# Mutating a minibinder against the ferric uptake regulator

The target is a bacterial ferric uptake regulator of the Fur family.

Target sequence: MQQRDNRLTALKLEQFKETCKSHQIKLTPQRLLIYEELMTTDEHPSTDMLYQRVRTIFPTISFDTVNRTLLTFHELGLAEIVGGTGNSKRFDGDTTKHHHFQCLKCKKIFDVNYEPYNQLEVSQELEERFQVLRANVYLEGYCDQCKE

Starting binder sequence: MRVRVAGLDIEVVSPNEVIARAEDDGRILSARLRLYDDGDIPQTPDPDISPEIAARAAREGIRVLSALALASQ

Here is the predicted structure of the unmutated complex.
Amino acid sequence: MQQRDNRLTALKLEQFKETCKSHQIKLTPQRLLIYEELMTTDEHPSTDMLYQRVRTIFPTISFDTVNRTLLTFHELGLAEIVGGTGNSKRFDGDTTKHHHFQCLKCKKIFDVNYEPYNQLEVSQELEERFQVLRANVYLEGYCDQCKE
Amino acid sequence: MRVRVAGLDIEVVSPNEVIARAEDDGRILSARLRLYDDGDIPQTPDPDISPEIAARAAREGIRVLSALALASQ
């Protein structure tokens, strides 16, 4: 498990406070705890993975509380749901534009930072029909630990 | 009851509530934290408290209250 730099976490916590204030959402200890746990991991956790981590500090928290909190974070733009066809949603606290790779064997999700993917064209036909808000690349395959 | 942990002075005011205090730039800042499973308990930190201190207070306040609940079983 890898933790992010404390300075980056401080910037994200300030953003969290401002976003909650602007949406009139109360800044509760549970929301702070869940957000901090999400921001300090690069595992792209599912609700269950994050729930198990949060339970080590808050044993009586419910799975539903963690799930509803993560969905609220997504609605507010504080977390992204990683694209794909998996059975459970995977969450990313890093909302900057980037792409993902998922290993089909170990199920780990990796950040993909490749500038040409940031320049994907949305066809004029689609832009005329839809308001396209986001386009991301999601890759599947086998990671270096799992290939062959 | 008071516990000093992670640079905080945590005062337990009830089985589900603490006041966390920290020194920041020569000032004593505080946050009152009330804890329920359903998650919508207001946190009323000092307006000047940094988000880092507020997050630390939440984490350590939850730990203190959880430890006391387990000890009482």

All structures and outcomes here are computed rather than measured, so real binding may differ.

Step 1. The first mutation, D37W, is in a loop of the starting binder, which has no reliable pose and so no contacts to assign. When you put tryptophan here, predicted affinity falls. The variant also lacks a clear pose, leaving the cause unknown. The starting design remains the parent, the best design so far.

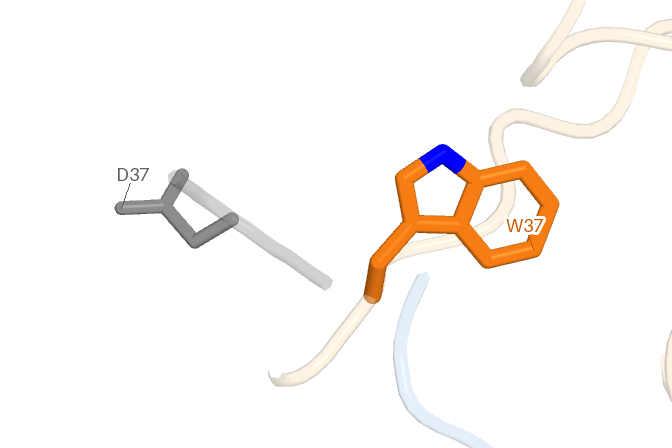
D37W, with the old binder overlaid on the new pose, the old side chain gray and the new orange; target residues, blue in close-ups, are too distant to appear. In every panel, a dashed line is a polar contact in that particular model; the text goes by what most predictions agree on, which may be fewer bonds.

Step 2. R34K+L35R changes the binder's fourth strand and the following loop, neither with established contacts. Predicted affinity is diminished versus the parent. No dependable pose emerges to show which mutation is responsible, and both are dropped.

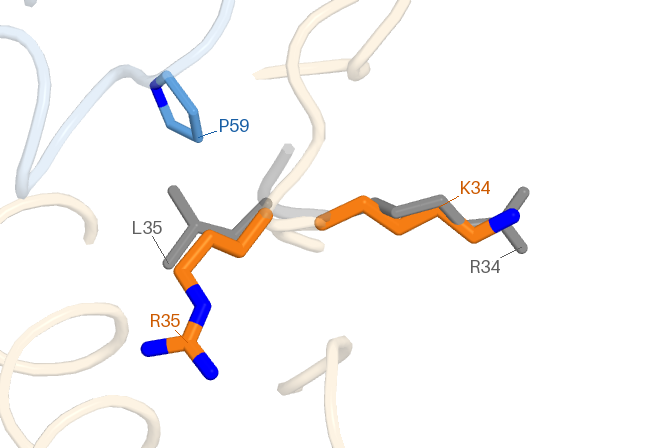
R34K+L35R with target P59, the old binder overlaid on the new pose.

Step 3. I41T+R59Q makes a binder loop residue polar and removes a charge from the first helix, where partners are still undefined. This binder is predicted to bind more weakly than the parent. Its placement stays uncertain, and the pair is discarded.

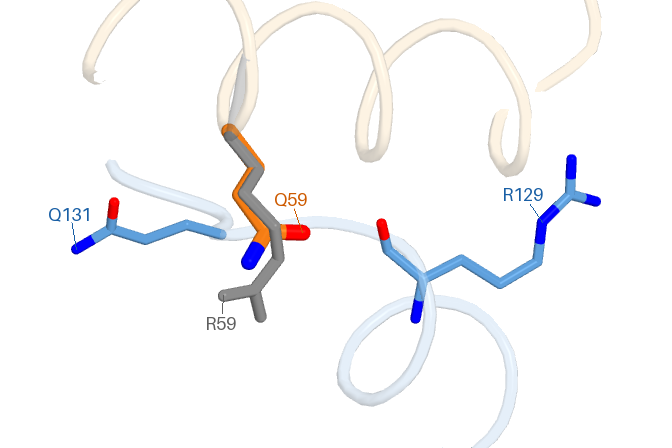
R59Q with target R129 and Q131, the old binder overlaid on the new pose.

Step 4. R63Y replaces another arginine on the binder's helix, also without a known partner. With this mutation, the complex is expected to form less readily. There are no trustworthy contacts to explain why, and arginine stays.

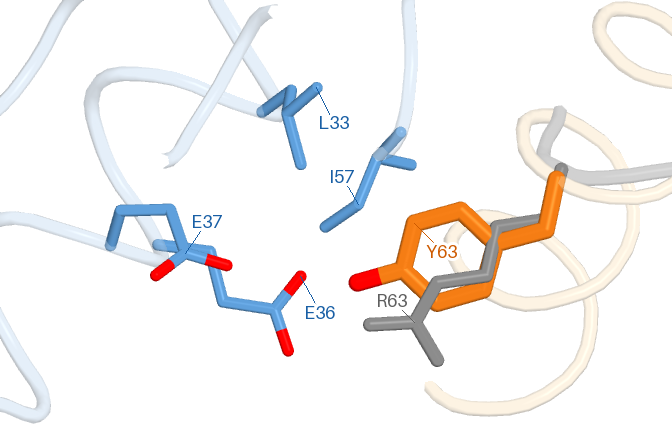
R63Y with target L33, E36, E37 and I57, the old binder overlaid on the new pose.

Step 5. R34I+G39S alters the strand arginine and a loop glycine in the still unplaced binder. Once both are made, the binder is predicted to grip more loosely than the parent. The pose remains unresolved, and neither is kept.

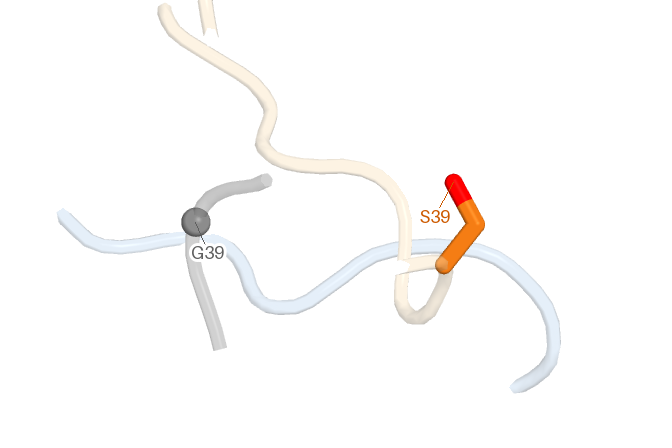
G39S, with the old binder overlaid on the new pose and no target residue near enough to draw.

Step 6. R59N shortens and neutralizes a binder helix residue that has no assigned contacts. My read of the prediction: a loss in affinity. Again there is no settled interface to interpret, so the parent stands.

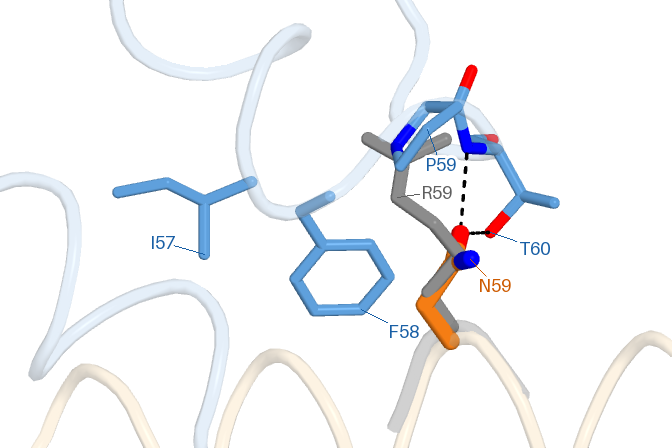
R59N with target I57, F58, P59 and T60, the old binder overlaid on the new pose.

Step 7. R34Y+P51G changes the binder's strand arginine and a proline early in its helix, neither with a defined partner. When you put these in, predicted affinity rises, and this becomes the parent. A credible pose appears: binder Y34 grazes target P29, while the backbone of binder G51 hydrogen-bonds to target E14. Glycine has the backbone NH that proline lacks, which could enable that bond, though this step cannot separate the two mutations.

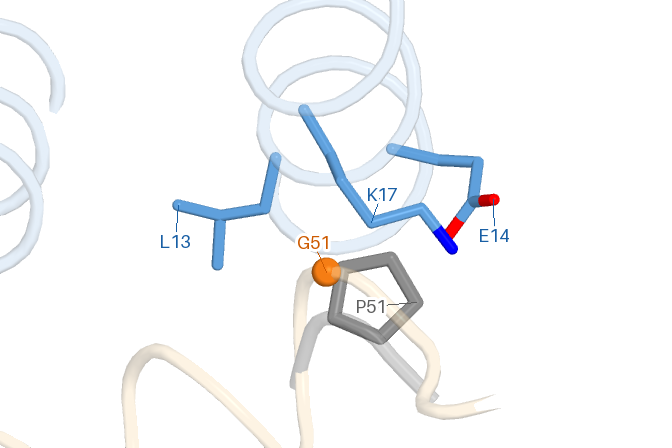
P51G with target L13, E14 and K17.

Step 8. I62L reshapes a binder helix residue nestled against target P29, L33, I57 and F58. Predicted affinity is diminished, so the parent keeps isoleucine. Leucine retains target P29 and F58 but loses L33 and I57. Since the two side chains are the same size, this hydrophobic patch probably cares about where they branch.

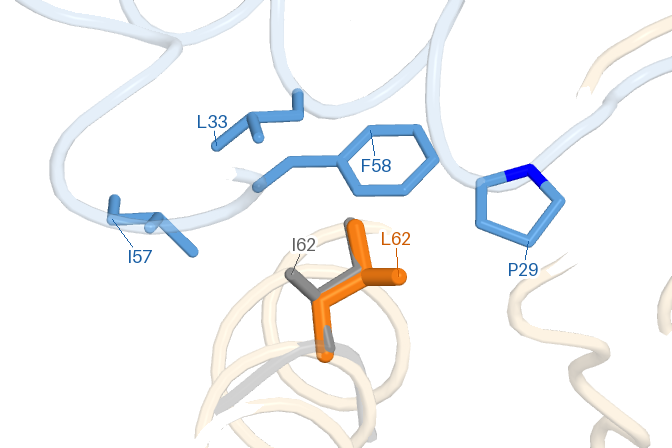
I62L with target P29, L33, I57 and F58.

Step 9. In I41V+A54L, the binder's loop I41 starts out brushing target T28 and P29, and its helix A54 just reaches target L27 and L32. This binder is predicted to bind far more strongly and becomes the parent. Its V41 lightly contacts target K26 and T28, while L54 rests firmly against target L27 and L32. Better burial of those leucines is a plausible reason, but neither mutation is tested alone.

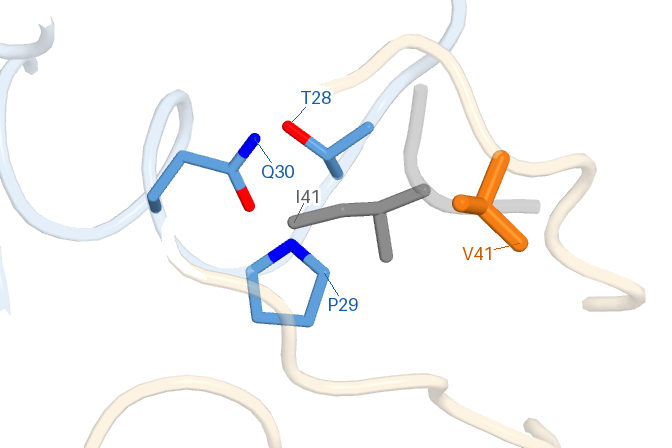
I41V with target T28, P29 and Q30.

Step 10. D37Y replaces a binder loop aspartate that lies against target I61 and S62 and hydrogen-bonds to S62 and T65. With tyrosine, the complex is expected to form far less readily, and the mutation is dropped. The binder no longer has a reliable pose. A bulky ring probably cannot reproduce the bonds that a compact carboxylate accepts from the target's hydroxyls and backbone.

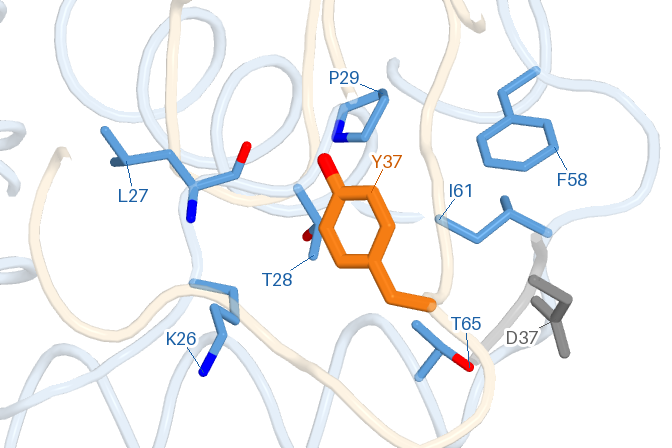
D37Y overlaid on the parent's pose, with target residues including P29, F58, I61 and T65.

Step 11. L33I+E52D changes the binder's strand L33, which sits against target P29, and helix E52, which leans on target L13. Once both are made, the predicted grip is much looser, so the parent stands. Binder I33 still meets target P29, while D52 now meets target A10. Binder L54 and R59 gain contacts with target K17 and I57, respectively, but binder D37 loses its packing with target I61 and its hydrogen bonds to S62. Even conservative swaps may disturb a separate part of the interface.

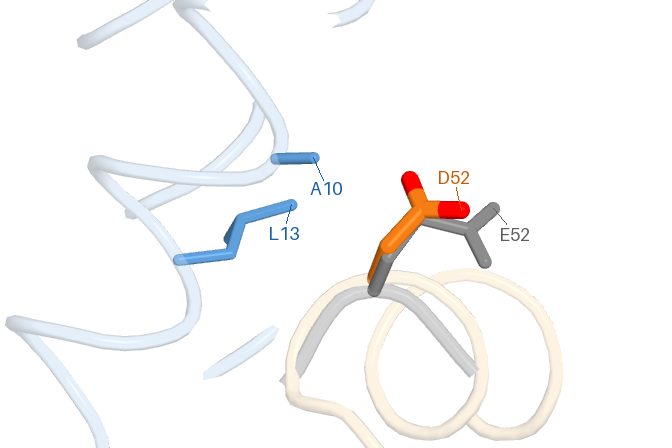
E52D with target A10 and L13.

Step 12. L54K+A55E puts charges on the binder's helix, where L54 contacts target L27 and L32, and A55 contacts target L13. My read of the prediction: a large loss in affinity. The pose becomes uncertain, and both are discarded. A likely cost is burying charged groups against leucines, which offer nothing to replace the water those charges give up.

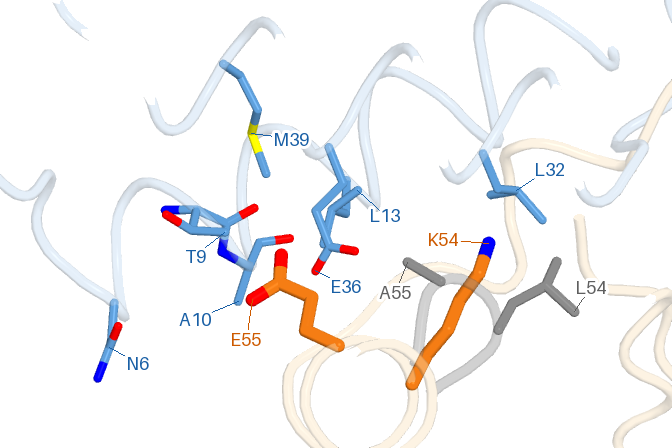
L54K+A55E overlaid on the parent's pose, with target residues including A10, L13, L32 and E36.

Step 13. I62L is now made in the current parent, whose I62 also touches target P29, L33, I57 and F58. When you put leucine in, predicted affinity falls, and isoleucine stays. Of those partners, only I57 is lost this time. Binder R59 picks up target I57, while binder D37 loses its contact with target I61 and some hydrogen bonding to S62 and T65. Both leucine variants miss I57 from position 62, suggesting a poorer fit.

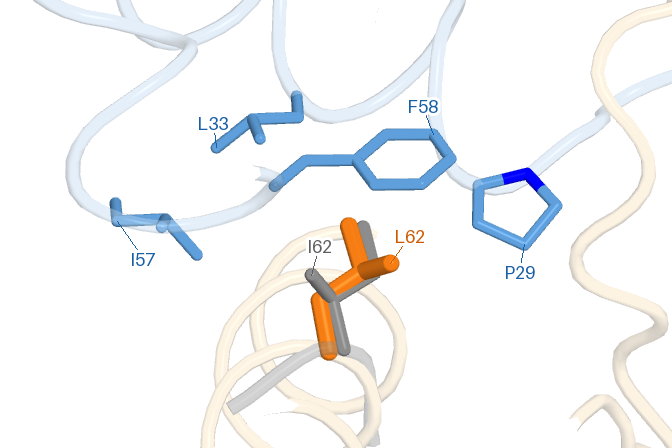
I62L among target P29, L33, I57 and F58.

Step 14. Y34R restores the binder's original strand residue in place of a tyrosine that only skims target P29. Predicted affinity is improved, making this the parent. Arginine also just skims P29, and binder D37 and S66 lose packing with target I61 and P59, respectively, so the contacts do not explain the gain. The reversal does suggest that P51G was the useful part of step 7.

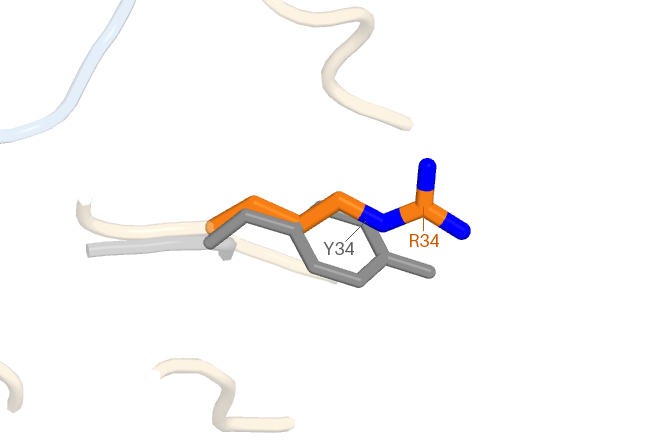
Y34R, with no target residue near enough to draw.

Step 15. R59L+R63K changes two arginines on the binder's helix. R59 lies against target L33 and forms salt bridges with E36 and E37, while binder R63 grazes target I57. This binder is predicted to bind far more weakly and is set aside. Its L59 contacts target L32 and L33, and its K63 pairs with target E36 and rests on I57. The pose shifts: binder E52 gains a salt bridge to target K17, but binder L35, Y36 and D37 lose interactions with target P29, Q30 and S62, respectively. The new contacts apparently cannot repay the disruption to this loop and the loss of R59's salt bridges.

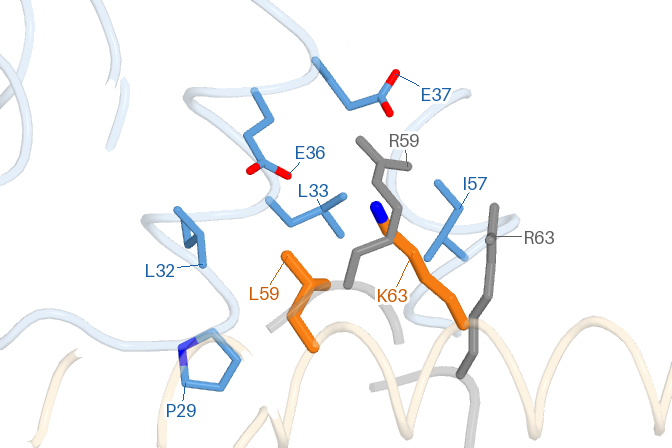
R59L+R63K with target P29, L32, L33, E36, E37 and I57.

Step 16. N16T+Q43M changes two binder loop residues: N16 has no consistent partner, and Q43 sits against target T28. With these mutations, the complex is expected to form less readily, so neither is kept. Binder T16 remains unengaged, and M43 moves onto target P29. Contacts appear at target I57 and F58, but binder L35 leaves target P29 and F58, and binder Y36 loses its backbone bond to target Q30. Methionine may be crowding that loop away from P29.

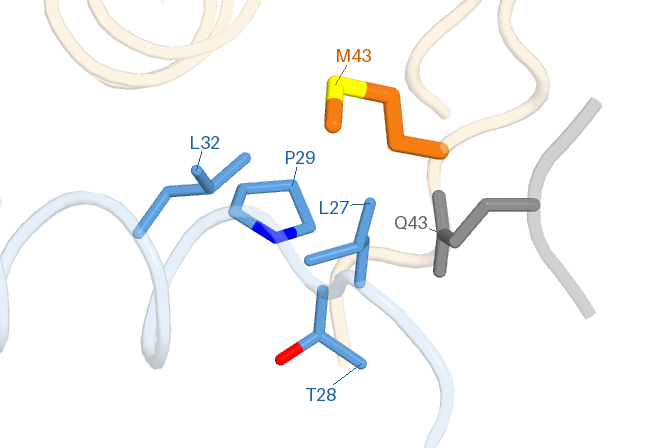
Q43M with target L27, T28, P29 and L32.

Step 17. D40W+S50R also changes binder loop residues. D40 lies against target K26 and forms salt bridges with K26 and R31, while binder S50 brushes target E14 and K17. Once both are made, the predicted grip is far looser, and the parent stands. No reliable pose remains. Tryptophan cannot form those salt bridges, and arginine may repel target K17; either could contribute.

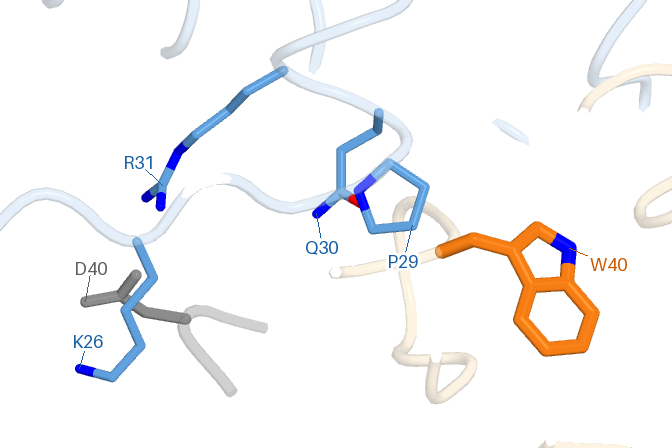
D40W overlaid on the parent's pose, with target K26, P29, Q30 and R31.

The best design overall comes from step 14. It differs from the start by I41V+P51G+A54L and is predicted to bind far more strongly, through a confidently modelled interface.

Final binder sequence: MRVRVAGLDIEVVSPNEVIARAEDDGRILSARLRLYDDGDVPQTPDPDISGEILARAAREGIRVLSALALASQ

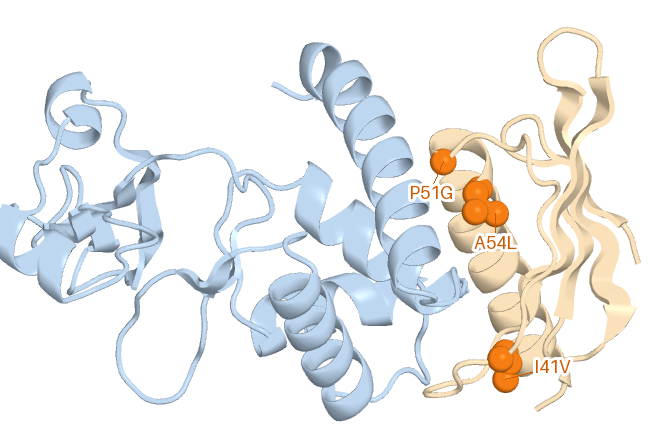
The final complex, with the target pale blue, the binder pale orange and side chains that differ from the start as orange spheres.

So what does this target want? Along the binder's helix, the predictions favor well-fitted hydrophobic side chains: L54 against target L27 and L32, A55 against target L13, A58 against target P29 and L32, and I62 against target P29, L33, I57 and F58. Polar contacts complete this face, with the backbone of binder G51 bonding to target E14 and the long, positive R59 reaching target E36 and E37.

In the binder's loop, the predictions favor compact acids: D37 for target S62 and T65, and D40 for target K26 and R31. Binder D38 pairs with target R68, though it is never varied. Binder L35 covers target P29 and F58, and the backbones of binder Y36 and G39 bond to target Q30. On the adjoining strand, R34 is preferred to tyrosine.

The predictions argue against aromatics at binder position 37 and leucine at 62. Paired mutations also caution against proline at 51, charges at 54 and 55, and removing the charges at 40 or 59. Finally, they favor keeping the loop's hydrogen bonds intact, even when a mutation offers new contacts elsewhere.